Student: How does a binder cover exposed aromatic rings and prolines, which favor a greasy partner, while accommodating the charged arginines beside them? That is the problem at this site on a polyketide cyclase from Mycobacteriales.

The target is: MQTVTVERTIYAPQDAVFDFMSNAANFTRSPLVLRQRLAEPGHDAAYGQGALRILLWAIGWFRERVTDYDAPHSFDYTVERSFPPSEHRHGRVSFTPVDGGTHVVWTTTFRVKFPIVGAALTRWIGRPALSKVFNDVMDAAETDLTAATTARARRSWYRSYAAGGSTRPD

The starting binder, an 86-residue helical minibinder, is: GKAKRKALAQEIRDSIALYDDVMEDVVEDSKELKDELEDQLETGKSPYTPAELKDMLAEFADLLAYMEARYAMWISILKAQLKALQ

Predicted structure:
């Protein structure tokens, strides 16, 4: 089994970061993720508890189920089926408020099922691919959410300026 | 030894069967997606334009062929492993 953990502080509100990363359609922001489909919507939110997400990556096809959904704090998932076949223990994304932003931890534990070389495939192909996708999704969250925050702050400055006061937001 | 070789050969045969079984799920998912996109194009009830849907359907064929090539590659490796034990 190999464990992949990627963590980053994203300077945006917890609920915004949670909403971005729990929406698996955003995984296609990685060039390694070729397609995402919501095969079954969740109970109370489309990508919430019980959602079935099907992902096609350059390295494999994955059918994933959201097994726990505690917005905006965390969500858990499991890979129910994959090609290549794998053993998946648990996937979790957690979101912790910090000063000025949200600290995100994305962790998963898996093994590629392949005779003789399965451990090498897991370590040398699976681990780097998951790590890259996790970082790409976090890069996309930063790009979209900090740009939106900057634009909102700039609009607030212009509104203040029009009312006879001005201090540039920073 | 011989007993370990026989056990590994059986593991490889079981893996071939597993890879075949999971590939059937990939094909079924691909069919479901194709049907969904065709239904959206036919009904006009879609977040996508007809031109976008046609592009997605063309991409579907390419992605399925990609997955079929990956499957053939994995099966070829498994069969080579089995031959090497015999």
């Amino acid at each position: 089994m190999q464990t992949v953990t990627v963590e980053r502080t994203i300077y945006a509100p917890q609920d915004a970061v949670f909403d971005f990363m729990s929406n698996a359609a955003n995984f296609t922001r990685s060039p390694l993720v070729l397609r995402q489909r919501l095969a079954e919507p969740g109970h109370d939110a489309a990508y919430g508890q019980g959602a079935l997400r099907i992902l096609l990556w350059a390295i494999g096809w994955f059918r994933e189920r959201v097994t726990d959904y505690d917005a905006p704090h965390s969500f858990d998932y499991t890979v129910e089926r994959s090609f290549p076949p794998s053993e998946h223990r648990h996937g979790r994304v957690s979101f912790t408020p910090v000063d000025g932003g949200t600290h995100v931890v994305w962790t998963t534990t898996f093994r590629v099922k392949f005779p003789i070389v399965g451990a090498a495939l897991t370590r040398w192909i699976g681990r780097p691919a998951l790590s890259k996708v996790f970082n790409d999704v976090m890069d996309a969250a930063e790009t979209d959410l900090t740009a939106a925050t900057t634009a909102r702050a700039r609009r607030s400055w212009y509104r203040s300026y029009a009312a006879g006061g001005s201090t540039r937001p920073d | 030894g011989k007993a370990k070789r026989k056990a590994l050969a059986q593991e490889i045969r079981d893996s071939i069967a597993l890879y075949d079984d999971v590939m059937e799920d990939v094909v079924e998912d691909s069919k479901e997606l194709k049907d969904e996109l065709e239904d959206q194009l036919e009904t006009g009830k879609s977040p996508y334009t007809p031109a976008e849907l046609k592009d997605m359907l063309a991409e579907f064929a390419d992605l399925l062929a990609y997955m079929e090539a990956r499957y053939a590659m994995w099966i070829s490796i498994l069969k080579a492993q089995l031959k090497a034990l015999q």

Tutor: The structures and effects we discuss are a model's predictions, plausible but unconfirmed by measurement.

Student: How does Val22→Gln/Tyr66→Phe affect predicted affinity?

Tutor: Predicted affinity decreases. Gln22 gives up valine's contact with target Phe83 for a hydrogen bond to the target's Ser82 backbone. Phe66, lacking a hydroxyl, loses the hydrogen bond to the target's Ala58 backbone. Either loss could be responsible. The start remains our working design, which changes only when a mutant beats it.

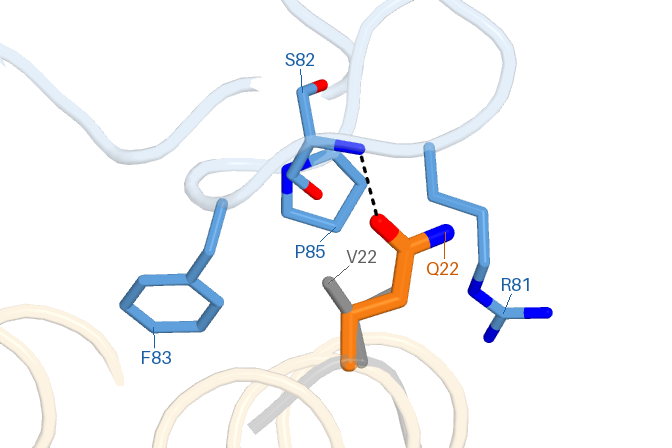
Val22→Gln beside target Ser82, Phe83 and Pro85, with the old side chain gray, the new one orange and target residues blue. Dashes in these pictures mark polar contacts in a single prediction; only those that persist from model to model count as bonds in the text.

Student: Does Ile75→Met/Gln81→Met sacrifice modelled binding strength?

Tutor: No, modelled strength is about preserved. Binder position 75 makes no lasting target contact either way. Met81 loses glutamine's hydrogen bond to the target's Pro115 backbone but lies against Phe114, Pro115 and Ile116 in that loop, so nonpolar contact may compensate.

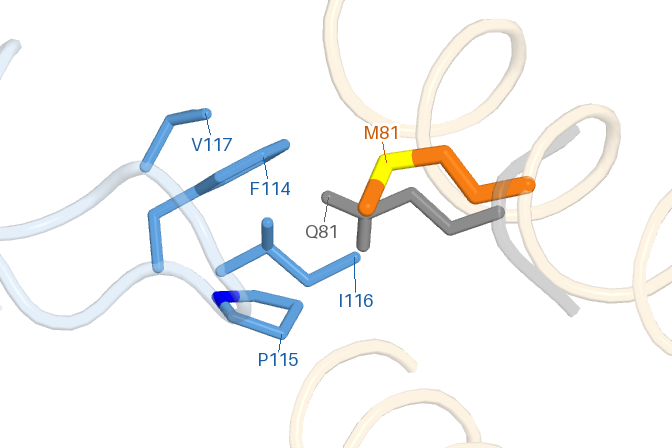
Gln81→Met beside target Phe114, Pro115 and Ile116.

Student: Is Met23→Val expected to strengthen the binder's hold?

Tutor: No, predicted binding gets much weaker. Both side chains touch target Phe83, but binder Asp21 loses its salt bridge to target Arg81, and binder Met67 leaves target Leu56. Shorter, beta-branched valine suits helices less well and may disturb their seating.

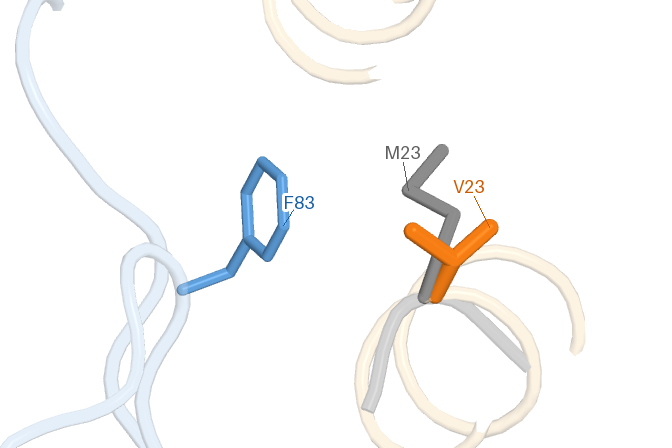
Met23→Val beside target Phe83.

Student: What does Leu8→Phe do to computed affinity?

Tutor: Computed affinity falls. The ring keeps leucine's contact with target Ile116 and adds Pro115, but binder Glu11 and Gln81 lose their packing against Pro115 and Ile116, respectively. The extra bulk may crowd this target loop.

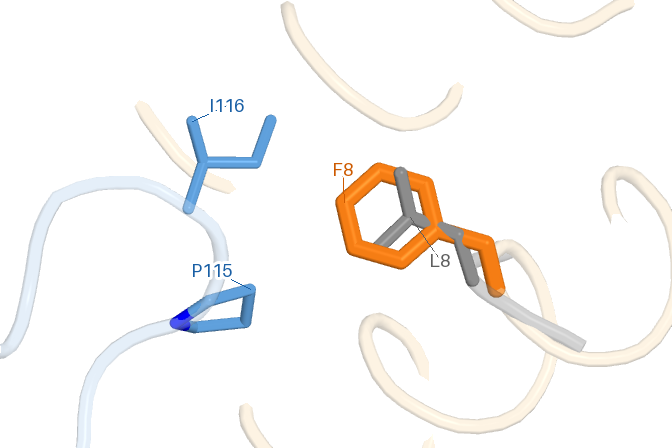
Leu8→Phe beside target Pro115 and Ile116.

Student: Does Val26→Glu/Tyr71→Ile cost predicted binding strength?

Tutor: Yes, a large loss is predicted. Val26 rests against target Trp61 and Phe83. Glutamate leaves Phe83, hydrogen-bonds to Trp61 and pairs with target Arg63 and Arg81, while binder Asp21 and Asp29 lose their salt bridges. Ile71 keeps tyrosine's Phe83 contact and adds Trp61. The new charge pairs may merely displace old ones, though removing the ring could also matter.

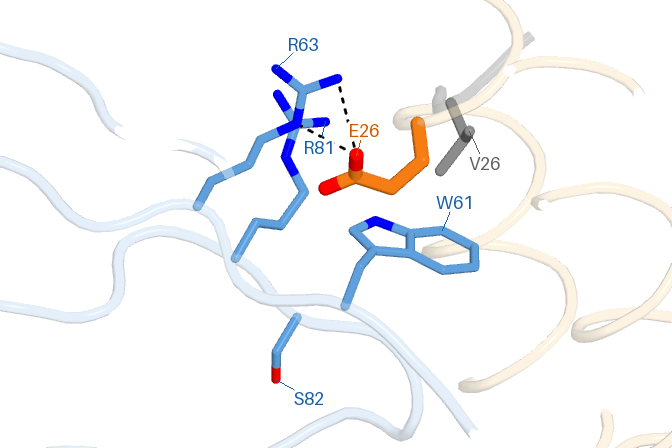
Val26→Glu beside target Trp61, Arg63 and Arg81, with the old binder laid onto the new pose.

Student: Does Glu36→Gln/Leu78→Val tighten the modelled grip?

Tutor: No, modelled binding is far weaker. Neutral Gln36 cannot keep glutamate's salt bridge and only grazes target Arg37. Val78 still meets target Phe114 and Pro115, perhaps less snugly than leucine, and binder Glu11 loses touch with that proline. Either mutation could account for the drop.

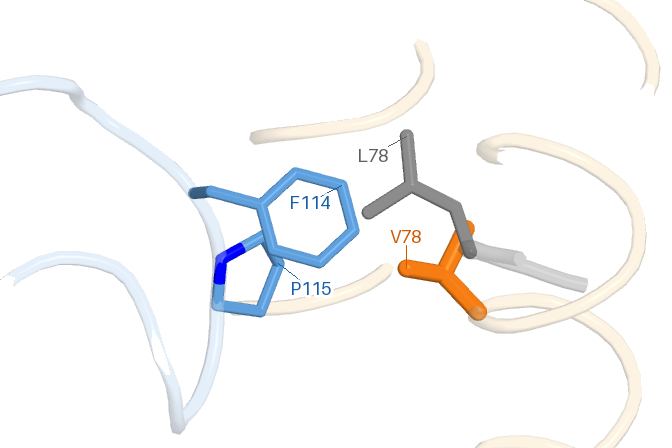
Leu78→Val beside target Phe114 and Pro115.

Student: Evaluate the predicted effect of Val22→Asp on affinity.

Tutor: Predicted affinity drops sharply. The model cannot place this mutant reliably, so its contacts are unknown. Valine sits against target Phe83 and Pro85, where burying a carboxylate would probably be costly.

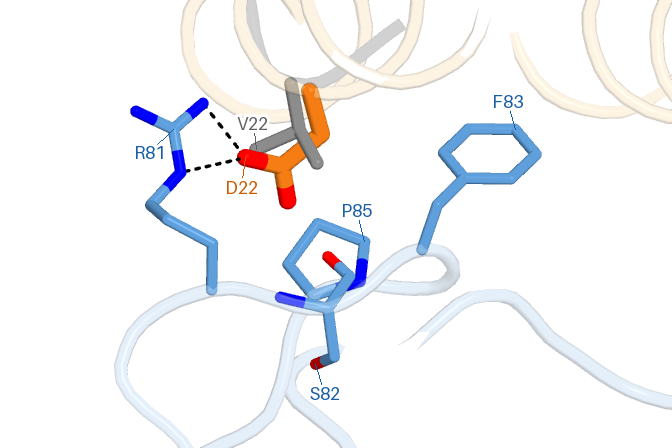
Val22→Asp with target Arg81, Phe83 and Pro85.

Student: Is Trp74→Leu expected to sacrifice strength?

Tutor: No, predicted strength roughly holds. Tryptophan spans target Phe83, Pro84, Phe114 and Leu121, whereas leucine reaches just the phenylalanines. Covering those rings may be enough here.

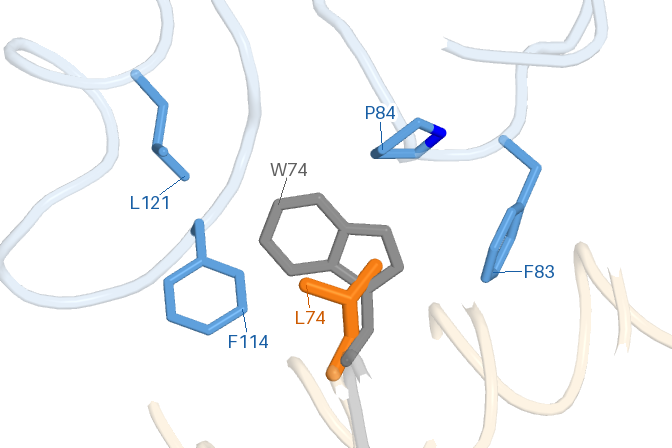
Trp74→Leu beside target Phe83, Pro84, Phe114 and Leu121.

Student: Does Asp29→Tyr/Leu78→Phe strengthen computed binding?

Tutor: No, computed binding weakens, and the binder sits differently. Asp29 pairs with target Arg37 and hydrogen-bonds to target Trp61. Tyr29 instead bonds to the target's Ile59 backbone and touches its Leu121 and Ile125. Phe78 loses leucine's hold on target Phe114 and Pro115. With the whole pose shifted, neither mutation can be blamed alone.

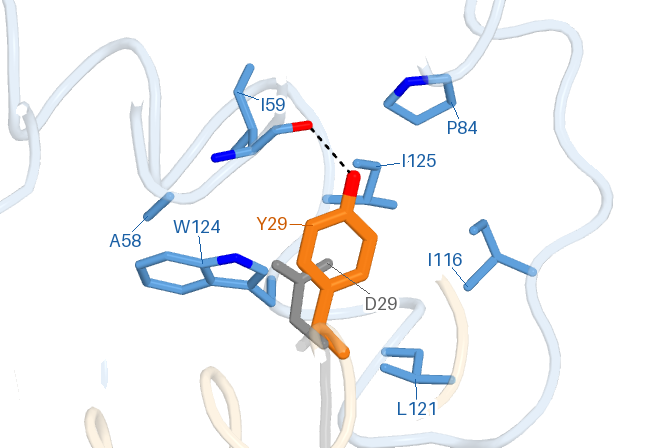
Asp29→Tyr with target Ile59, Leu121 and Ile125, the old binder laid onto the new pose.

Student: How does predicted affinity respond to Ile12→Val/Ala72→Glu?

Tutor: No discernible change is predicted. Val12 touches target Pro115 as isoleucine does, and binder position 72 stays off the interface, which probably lets it tolerate a charge.

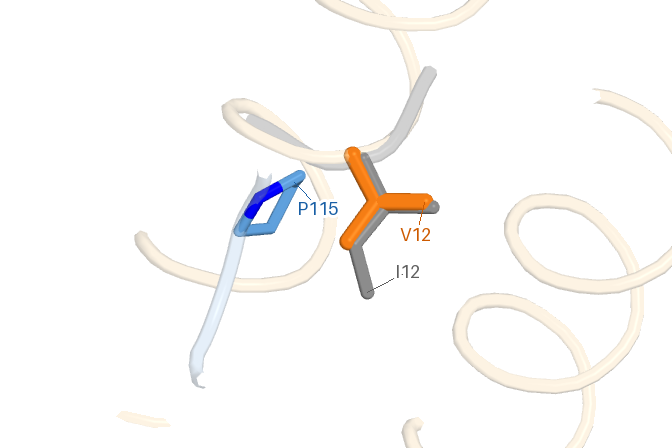
Ile12→Val beside target Pro115.

Student: Does Asp21→Ser/Asp25→Pro give up modelled binding strength?

Tutor: Yes, modelled strength falls steeply, and no trustworthy pose emerges. Both aspartates form salt bridges with target Arg81, which neither replacement can do. Proline may also kink the first helix, so lost charge need not be the whole explanation.

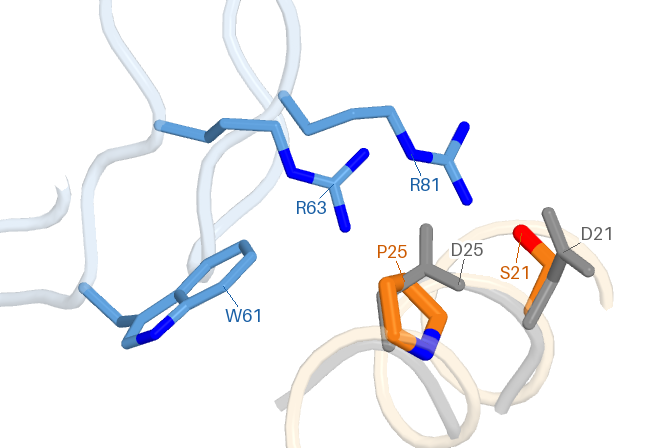
Asp21→Ser/Asp25→Pro with target Trp61, Arg63 and Arg81, the mutant laid onto the earlier pose.

Student: Is Arg70→Tyr predicted to strengthen the binder's hold?

Tutor: Yes, it strengthens predicted binding. Arg70, on the second helix, only brushes target Phe83. Tyrosine settles against target Ile59, Phe83 and Pro84 and hydrogen-bonds to the Ile59 backbone. A ring with a polar tip seems to suit this greasy patch better than a charge. This mutant becomes the working design.

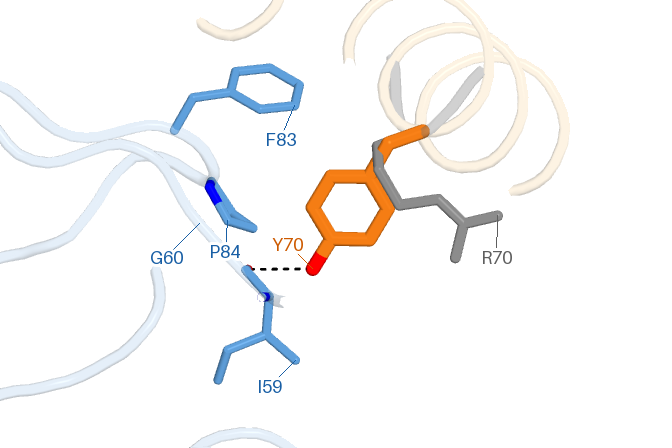
Arg70→Tyr beside target Ile59, Phe83 and Pro84.

Student: What effect does Glu36→Asp have on computed affinity?

Tutor: Computed affinity is essentially unchanged. In the working design, Glu36 hardly reaches target Arg37, so little seems lost when the shorter aspartate makes no lasting contact. Glu36 stays.

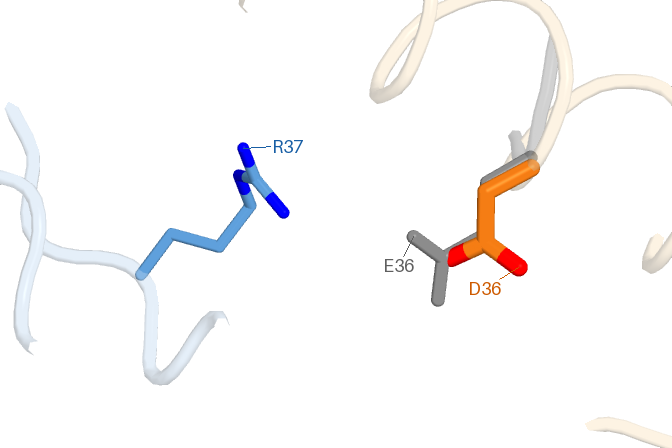
Glu36→Asp with target Arg37.

Student: Does Lys6→Glu/Phe60→Asn sacrifice predicted strength?

Tutor: No, predicted strength improves. Phe60 has no stable target contact, whereas Asn60 hydrogen-bonds to target Arg35, whose salt bridge switches from binder Glu59 to Asp29. Binder position 6 remains off the interface, although its charge reversal could favor an arginine-rich site from a distance. Neither mutation is isolated, and both enter the working design.

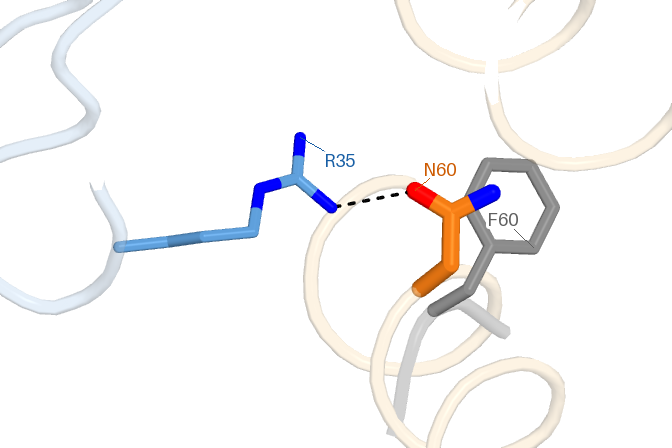
Phe60→Asn beside target Arg35, with the old binder laid onto the new pose.

Student: Does Tyr66→Met strengthen the modelled hold?

Tutor: No, modelled binding stays roughly where it was. Methionine trades tyrosine's hydrogen bond to the target's Ala58 backbone for contact with target Leu34 and Leu56. Binder Tyr70 takes over that bond, leaving target Ile59 and Phe83. The exchanges appear to cancel, and Tyr66 stays.

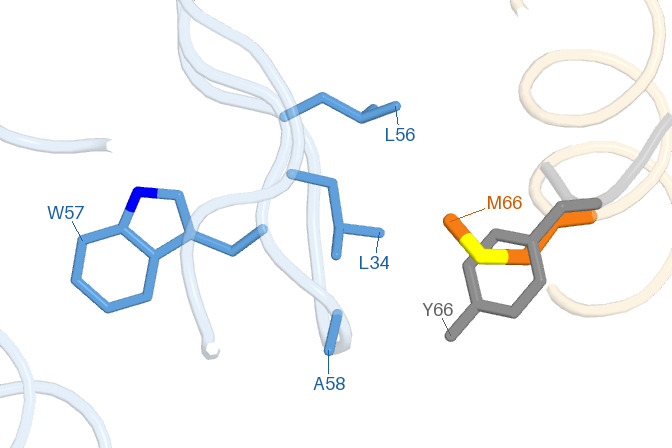
Tyr66→Met beside target Leu34, Leu56 and Ala58.

Student: Which design is best overall?

Tutor: The one carrying Lys6→Glu/Phe60→Asn/Arg70→Tyr is predicted to bind far better than the start, with a confidently modelled interface.

Its sequence is: GKAKREALAQEIRDSIALYDDVMEDVVEDSKELKDELEDQLETGKSPYTPAELKDMLAENADLLAYMEAYYAMWISILKAQLKALQ

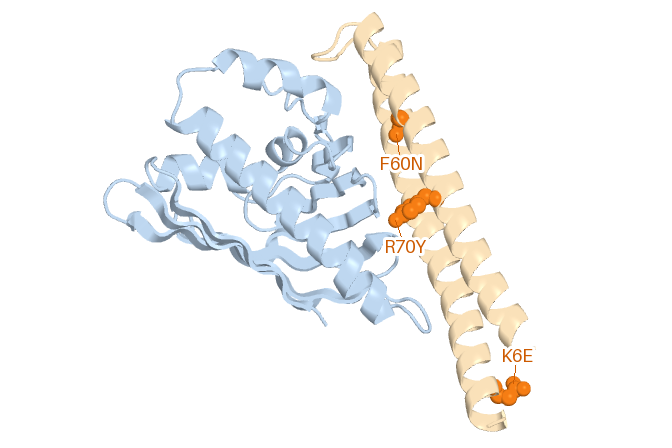
The final complex, with the target pale blue, the binder pale orange and side chains that differ from the start as orange spheres.

Student: So what does this target want from a binder?

Tutor: The predictions favor nonpolar cover for target Phe83, Pro84, Pro85, Phe114 and Pro115, supplied by binder Tyr19, Val22, Tyr70, Trp74 and Leu78. Tyr70 is the clearest lesson, combining ring packing with a hydrogen bond to the target backbone. Around that patch, they favor acidic or polar partners for arginines: binder Asp21 and Asp25 for target Arg81, Asp29 for target Arg35 and Arg37, and probably Asn60 for Arg35.

On the binder, they tolerate leucine at 74 and methionine at 66 or 81, but disfavor aspartate at 22, valine at 23 and phenylalanine at 8. Paired mutations also caution, less conclusively, against proline at 25, a charge at 26 and replacing Leu78. An added contact is worth weighing against those it displaces.